Mutations in an antibody Fv modelled against YaaA

The target was the S4 domain-containing protein YaaA from the Terrabacteria group, and the sequence used may represent one domain of it.

Target sequence: MKTIYIHSEYITLGQLLKFAGIIRNGGEAKSYLATHEVKVNGEFDNRRGRKLRDGDQVFIDNKDFLIKNNVCTE

Starting heavy and light variable domains: VH: EVQLVESGGGLVQPGGSLRLSCAASGFTISTGNIHWVRQAPGKGLEWVAGIILITGITYYADSVKGRFTISADTSKNTAYLQMNSLRAEDTAVYYCARGDVSNPIAFGYWGQGTLVTVSS VL: DIQMTQSPSSLSASVGDRVTITCRASQDIEDELAWYQQKPGKAPKLLISWATSLQSGVPSRFSGSGSGTDFTLTISSLQPEDFATYYCQQGYDYPFTFGQGTKVEIK

Co-folded model of the target and the binder:
Amino acid sequence: MKTIYIHSEYITLGQLLKFAGIIRNGGEAKSYLATHEVKVNGEFDNRRGRKLRDGDQVFIDNKDFLIKNNVCTE
Amino acid sequence: EVQLVESGGGLVQPGGSLRLSCAASGFTISTGNIHWVRQAPGKGLEWVAGIILITGITYYADSVKGRFTISADTSKNTAYLQMNSLRAEDTAVYYCARGDVSNPIAFGYWGQGTLVTVSS
Amino acid sequence: DIQMTQSPSSLSASVGDRVTITCRASQDIEDELAWYQQKPGKAPKLLISWATSLQSGVPSRFSGSGSGTDFTLTISSLQPEDFATYYCQQGYDYPFTFGQGTKVEIK
Repeated sequence: MKTIYIHSEYITLGQLLKFAGIIRNGGEAKSYLATHEVKVNGEFDNRRGRKLRDGDQVFIDNKDFLIKNNVCTE
Repeated sequence: EVQLVESGGGLVQPGGSLRLSCAASGFTISTGNIHWVRQAPGKGLEWVAGIILITGITYYADSVKGRFTISADTSKNTAYLQMNSLRAEDTAVYYCARGDVSNPIAFGYWGQGTLVTVSS
Repeated sequence: DIQMTQSPSSLSASVGDRVTITCRASQDIEDELAWYQQKPGKAPKLLISWATSLQSGVPSRFSGSGSGTDFTLTISSLQPEDFATYYCQQGYDYPFTFGQGTKVEIK
């Protein structure tokens, strides 16, 4: 399980795909999601704009990612 | 605070090698993507290389492919640019830059740069 | 590779002027465009990402517009501290590429 630290309330599934290098460009996000199974919290989700928040678990490319909000203050 | 500090620049002859370091503090480098961007004296910015630390994928500009290698040592919180077979046109200030998951298309944090001069 | 062309290469303007800098991509890059300001001897500073999103701490006189291939950075009322060189950069595809820069001089 790899942890993705965010500083905002959420990121999109498309942003995660690009950040992790699963896609090279934003144009590939729609094609990737149409041809690959992606799960958010155990449920299939193919929306590029899907909002991912603290605690969400994302399954992509046979890898699990955990979204954590990285609060700059404790 | 997030900081990136480059080091390892200097004067080198054509055909020589240098290794640049990018030491990160205020964040763990695996939480972002690290890039090298260079600027020849009086010229514009040129992206050189990038590493996606969470997956280990690397990318290179055609001008440096096969000669430069980007890497990272997460135990030292440091990224590197190994530059081999250096040419005069590689003379530039080399910046280390960081993108994050919220903004993977751009560089929100930059170091102050390290000068590499390739001259006989 | 995606080529980024800035216009103009340089300009001179007075304090208070509205300044417009354009950037054209050689192919559709959607909104994956950033703008940077660089002062002499300093690293670039990110002003705008995603074509229009102002970075935290950047004055509201800076704005970005455009999508696809044509993009604009606007400074609504030029200030003395805005003397700098401005770069656009696409993050749509590797290699990431920059425009050649626009030098803004204050009269």

The site centred on a target helix carrying Q15, K18, F19 and A20. Around it lay the target's strand from K2 to I6, the hydrophobic I11 and F65, and a basic region including R24 and R48. In the starting design, the heavy chain covered the mostly hydrophobic part, while the light chain met target K18, R24 and R48.

Residues are numbered sequentially along each chain, rather than by an antibody convention. Every structure and every effect on binding came from computation, with nothing measured by experiment. Each mutant was made from, and compared with, the best design so far, called the incumbent.

1. What the heavy V101L mutant did to predicted binding, relative to the incumbent, was reduce it sharply. The valine, in CDR-H3, had nestled among target I4, I6, I11 and F19, whereas the leucine mutant could not be placed reliably. Leucine is also hydrophobic but reaches further and branches differently, which suggested a patch selective for shape.

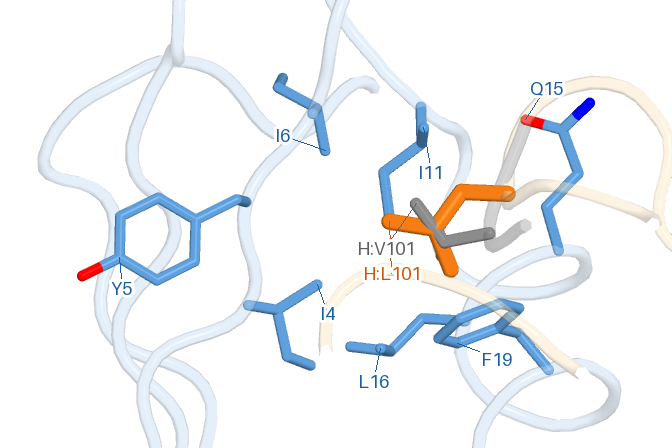
Heavy V101L, with the old side chain in gray, the new one in orange, and target residues including I4, I6, I11 and F19 in blue. Only one of the repeated predictions is pictured each time, with dashes for its possible hydrogen bonds; the discussion ignores those that don't recur across predictions.

2. In this binder, heavy T31S did not appreciably alter predicted binding. Serine rested against target Y5 from CDR-H1, as threonine had, so the threonine methyl group appeared dispensable. The incumbent was retained.

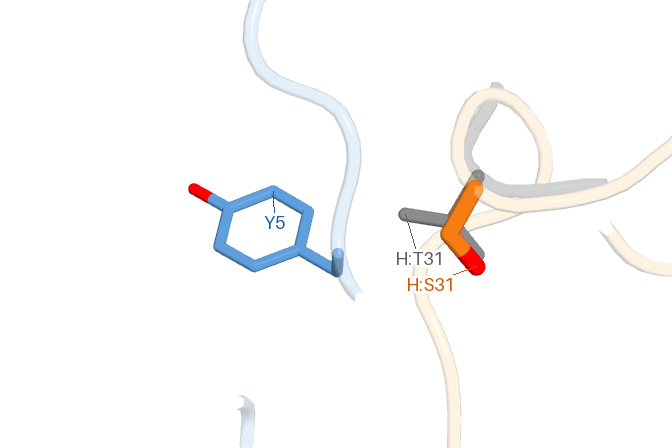
Heavy T31S beside target Y5.

3. Binding was computed for heavy T31S with heavy V101L, which together hurt it badly. The original residues had touched target Y5 and the hydrophobic patch, respectively, but the mutant had no dependable pose. The single mutants pointed to the leucine as the cause, and the serine offered no rescue.

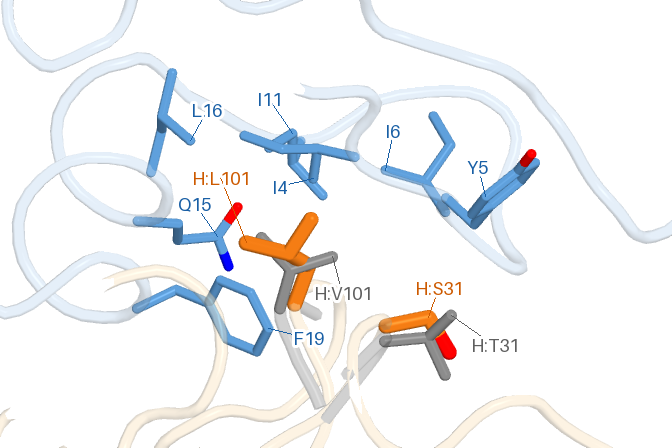
Heavy T31S and V101L with target residues including I4, Y5, I6, I11 and F19.

4. Light E30L had essentially no effect on predicted binding. This CDR-L1 position exchanged a salt bridge with target R48 for packing against target G26. Light Y92 also gained contact with target G26 and G27, and light D93 with target N25. The added packing may have offset the lost charge pair. The mutation was not kept.

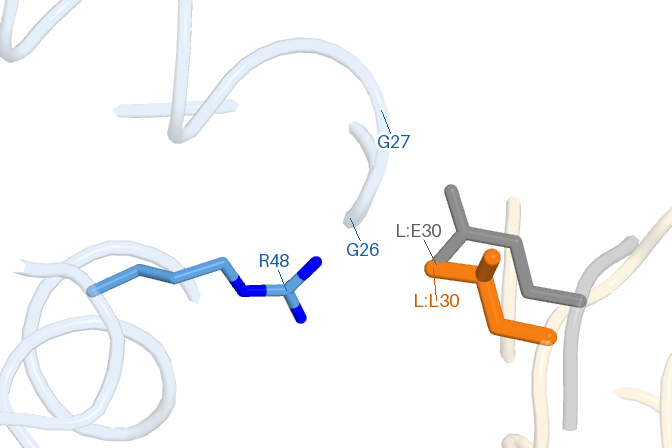
Light E30L near target G26, G27 and R48.

5. On this prediction, heavy D100V with light Y94L would make binding much weaker. Heavy D100 had only grazed target H7 and F19, and the backbone of light Y94 had hydrogen-bonded to target R24. The mutant gave no trustworthy arrangement to inspect, and the damage could not be assigned to either mutation.

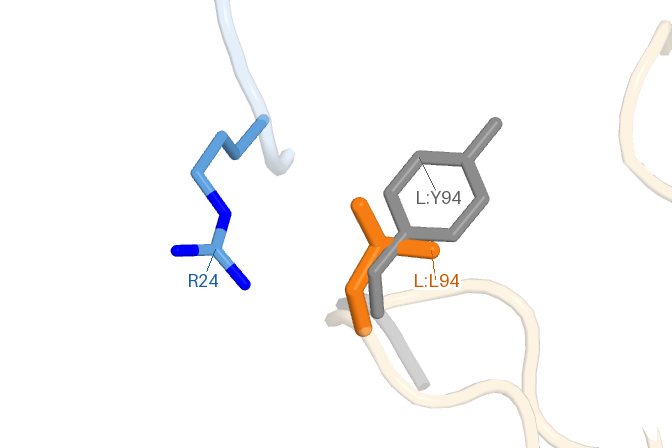
Light Y94L beside target R24, with the mutant laid onto the earlier design's pose.

6. Within the binder, heavy I105V with light G91A greatly decreased predicted affinity for the target. Both positions had engaged target K18, the isoleucine by packing and the glycine through a backbone hydrogen bond. No reliable complex emerged. A shorter heavy side chain or an added methyl in CDR-L3 might have disturbed the fit around the lysine, but neither was tested alone.

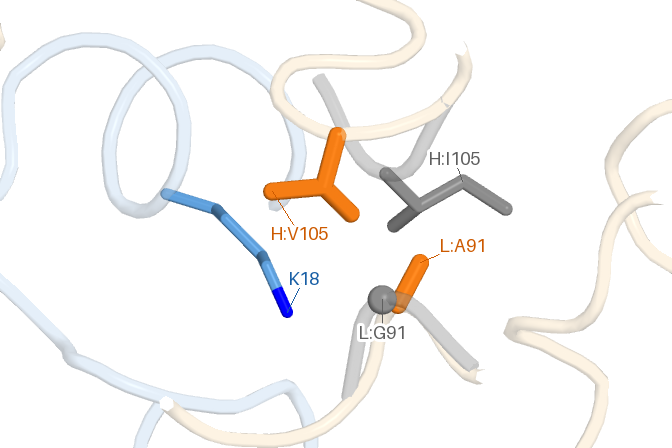
Heavy I105V and light G91A around target K18, superimposed on the earlier design's pose.

7. What light Y92D with light D93S did to modelled binding was reduce it severely. In CDR-L3, the tyrosine had lain against target N25 and hydrogen-bonded through its backbone to target K18, while the aspartate had paired with target R24. The mutant's placement was uncertain. Removing a ring and a salt bridge together plausibly cost the loop its hold.

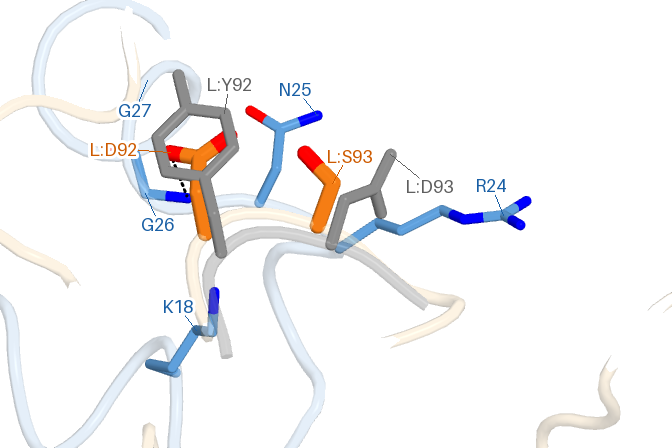
Light Y92D and D93S with target K18, R24, N25, G26 and G27.

8. In this binder, heavy T31I reduced predicted binding. Isoleucine still leaned on target Y5, so the contacts did not explain the decline. Since serine had been tolerated, the position seemed to prefer a small or hydroxyl-bearing side chain to a larger hydrocarbon.

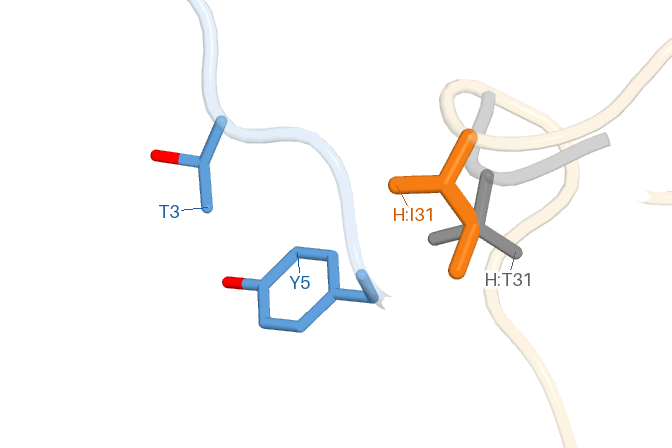
Heavy T31I beside target T3 and Y5.

9. Binding was modelled for heavy P104R, which hurt it greatly. The CDR-H3 proline had sat against target K18 and F19, and no convincing pose was found with arginine. Losing the ring may have loosened the loop, and a long cationic side chain was probably a poor neighbour for the target lysine.

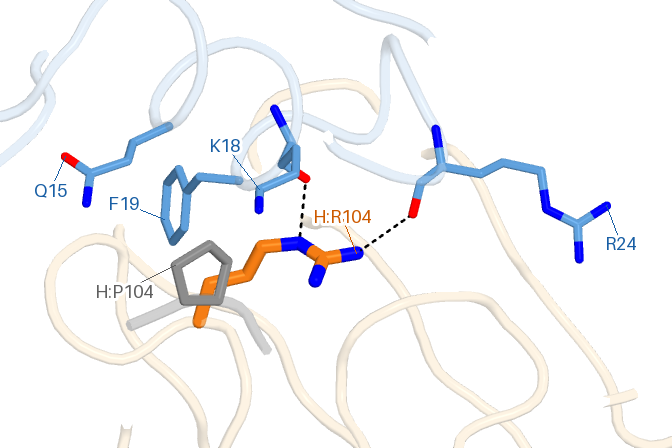
Heavy P104R with target Q15, K18, F19 and R24.

10. Light Y92I markedly weakened predicted binding. The tyrosine had contacted target N25 and made a backbone hydrogen bond to target K18, but the isoleucine mutant could not be positioned with confidence. Hydrophobicity alone appeared insufficient. Consistent with mutant 7, the flat ring may have mattered for packing or loop shape.

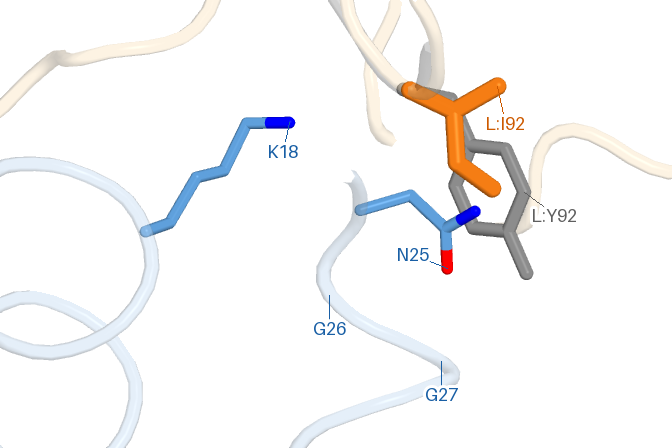
Light Y92I near target K18, N25, G26 and G27.

11. On this prediction, light Y94K would make binding far weaker. The tyrosine's hydrogen bond to target R24 had come from its backbone, which lysine could in principle also supply, yet no credible pose resulted. Repulsion from the arginine was possible. A role for the ring in supporting the loop would also fit mutant 5, which carried an uncharged leucine here.

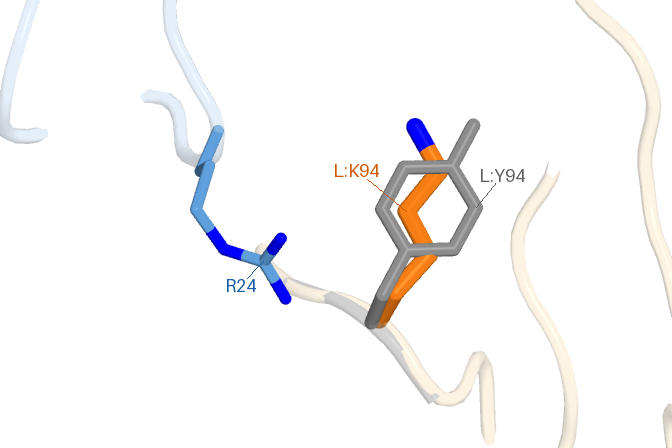
Light Y94K beside target R24.

12. Within the binder, heavy Y59Q with heavy V101L steeply decreased computed affinity for the target. Heavy Y59 had only brushed target G21 and R24, whereas heavy V101 had occupied the hydrophobic patch. The complex was again poorly defined. Leucine alone had been enough for such a loss, so the glutamine's effect remained unknown.

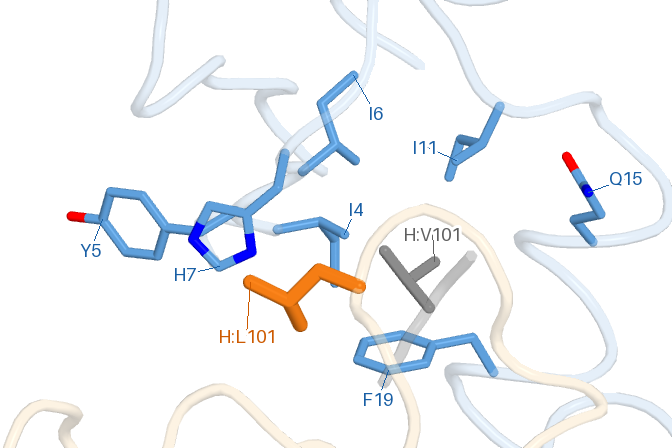
Heavy V101L among target residues including I4, I6, H7, I11 and F19.

13. What the heavy N33E mutant did to expected binding was reduce it drastically. The CDR-H1 asparagine had pressed against target F19 and hydrogen-bonded to its backbone. Glutamate, which gave no reliable pose, is longer, charged and lacks the amide's hydrogen-bond donor, any of which could have spoiled that close fit.

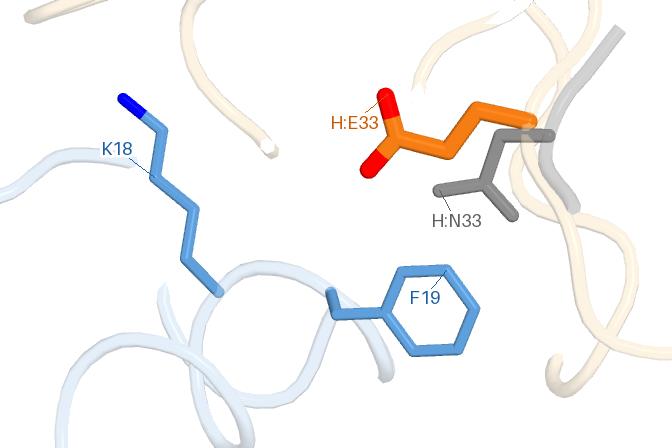
Heavy N33E beside target K18 and F19.

14. In this binder, light W50E reduced computed binding. The CDR-L2 tryptophan had scarcely reached target Q15, while glutamate hydrogen-bonded to it. Hydrogen bonds also appeared from heavy S102 to target S8 and from light Y92 to the backbone of target G27. However, heavy T55 lost its packing against target A20, as did heavy P104 against target K18. The polar gains apparently did not repay those losses.

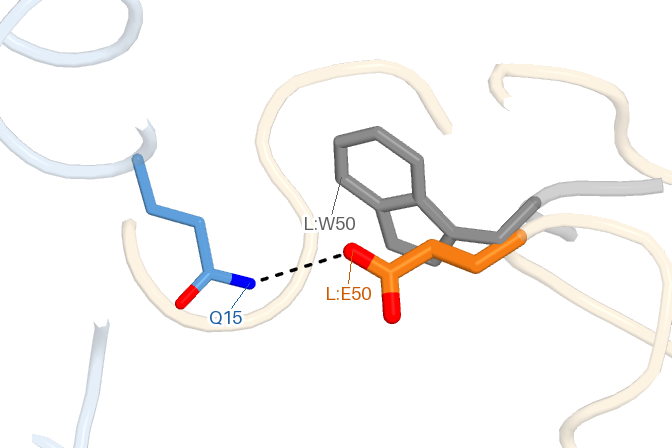
Light W50E beside target Q15.

15. Binding was predicted for heavy G99Q with heavy I105F, which together helped it. Glutamine, like glycine, only skimmed target F19, and phenylalanine touched target K18 less than isoleucine had. The gains lay elsewhere: heavy P104 and light W50 settled against target Q15, and light Y92 against target G26. The larger CDR-H3 residues may have repositioned their neighbours, though neither could be credited alone. This mutant became the incumbent, carrying both mutations forward.

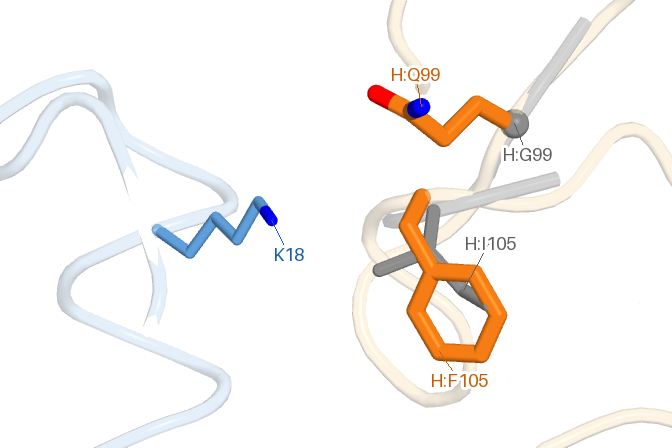
Heavy G99Q and I105F with target K18.

16. Heavy P104A with light E32N greatly weakened modelled binding. Alanine made no lasting contact where proline had covered target Q15, K18 and F19. Asparagine kept only a hydrogen bond to target K18 in place of glutamate's salt bridges with target K18 and R48. Heavy S102 exchanged its bond to target Q15 for one to the backbone of target H7. Light Y92 and Y94 lost packing against target G26 and R24, respectively, although heavy Y59 gained contact with that arginine. Either mutation could have driven the loss, and neither was kept.

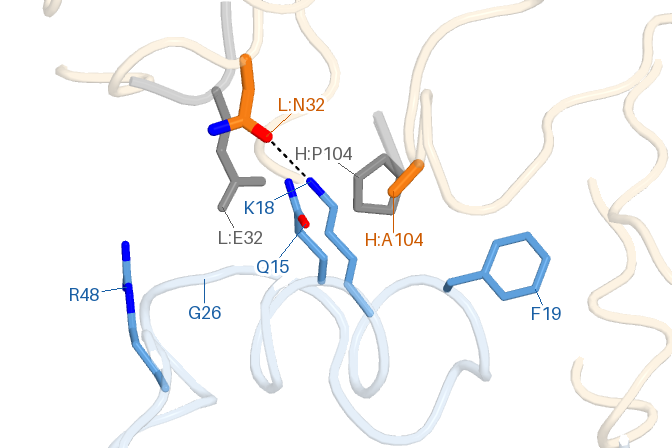
Heavy P104A and light E32N with target Q15, K18, F19, G26 and R48.

17. On this prediction, heavy G32V would make binding stronger. Valine made only marginal contact with target F19, as glycine had, so the contacts offered no explanation. It may have stiffened CDR-H1 next to heavy N33. The mutation joined heavy G99Q and I105F in the new incumbent.

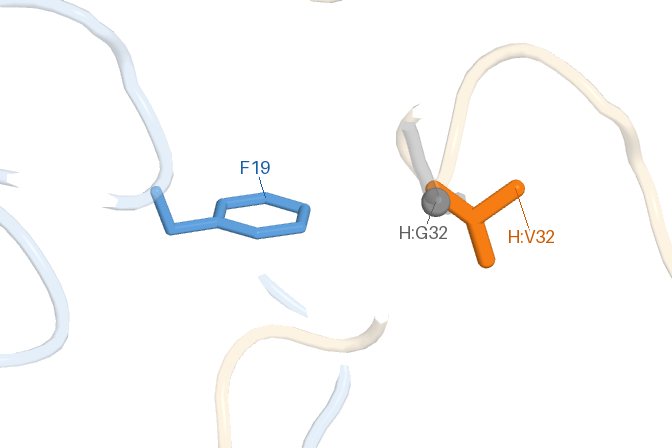
Heavy G32V beside target F19.

18. Within the updated binder, the heavy V101L mutation sharply decreased predicted affinity for the target. This time the contacts could be read: leucine retained target I11 and F19 but met target I6 instead of I4. Heavy S102 lost its backbone hydrogen bond to target Q15, and heavy P104 came away from target Q15 and K18, although heavy T55 gained packing against target A20. The longer side chain seemed to lever CDR-H3 off the helix. The incumbent stood.

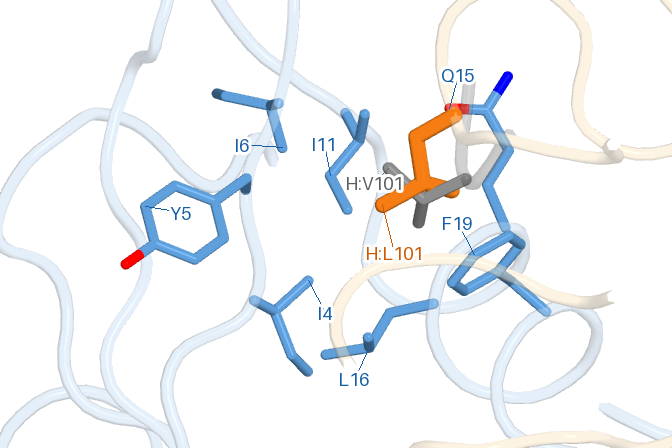
Heavy V101L with target residues including I4, I6, I11, Q15 and F19.

The best design overall carried heavy G32V, G99Q and I105F, with the light chain unchanged. It was predicted to bind far better than the start, and its interface was modelled with moderate confidence.

Final sequences: VH: EVQLVESGGGLVQPGGSLRLSCAASGFTISTVNIHWVRQAPGKGLEWVAGIILITGITYYADSVKGRFTISADTSKNTAYLQMNSLRAEDTAVYYCARQDVSNPFAFGYWGQGTLVTVSS VL: DIQMTQSPSSLSASVGDRVTITCRASQDIEDELAWYQQKPGKAPKLLISWATSLQSGVPSRFSGSGSGTDFTLTISSLQPEDFATYYCQQGYDYPFTFGQGTKVEIK

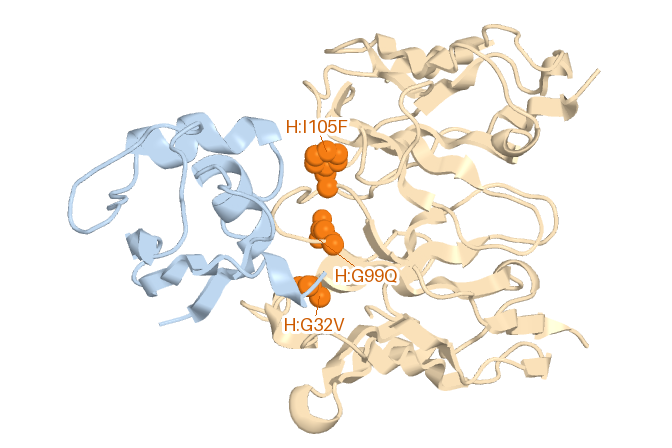
The whole final complex, with the target in pale blue, the binder in pale orange, and the side chains of heavy G32V, G99Q and I105F as orange spheres.

On the hydrophobic side of this target, the predictions favored compact, closely fitted residues: valine at heavy 101 against target I4, I11 and F19, proline at heavy 104 across the helix, and asparagine's neutral amide at heavy 33 bonding to the backbone of target F19. Heavy 31 accepted threonine or serine. Heavy I52, I54, T55 and I57 covered target K2, A20, G21 and F65, but were never varied.

On the basic side, they favored retaining tyrosines at light 92 and 94, whose backbones bonded to target K18 and R24. Acidic light E32 and D93 complemented the target's positive charges, although each was only changed alongside another residue. The salt bridge from light E30 could be traded for packing.

The predicted improvements came from larger residues at heavy 32 and at heavy 99 and 105 together, which hardly touched the target and may have supported the contacting loops. The changes the predictions argued against were leucine at heavy 101, isoleucine at heavy 31 or light 92, glutamate at heavy 33 or light 50, and positive charge at heavy 104 or light 94, beside the target's own basic residues.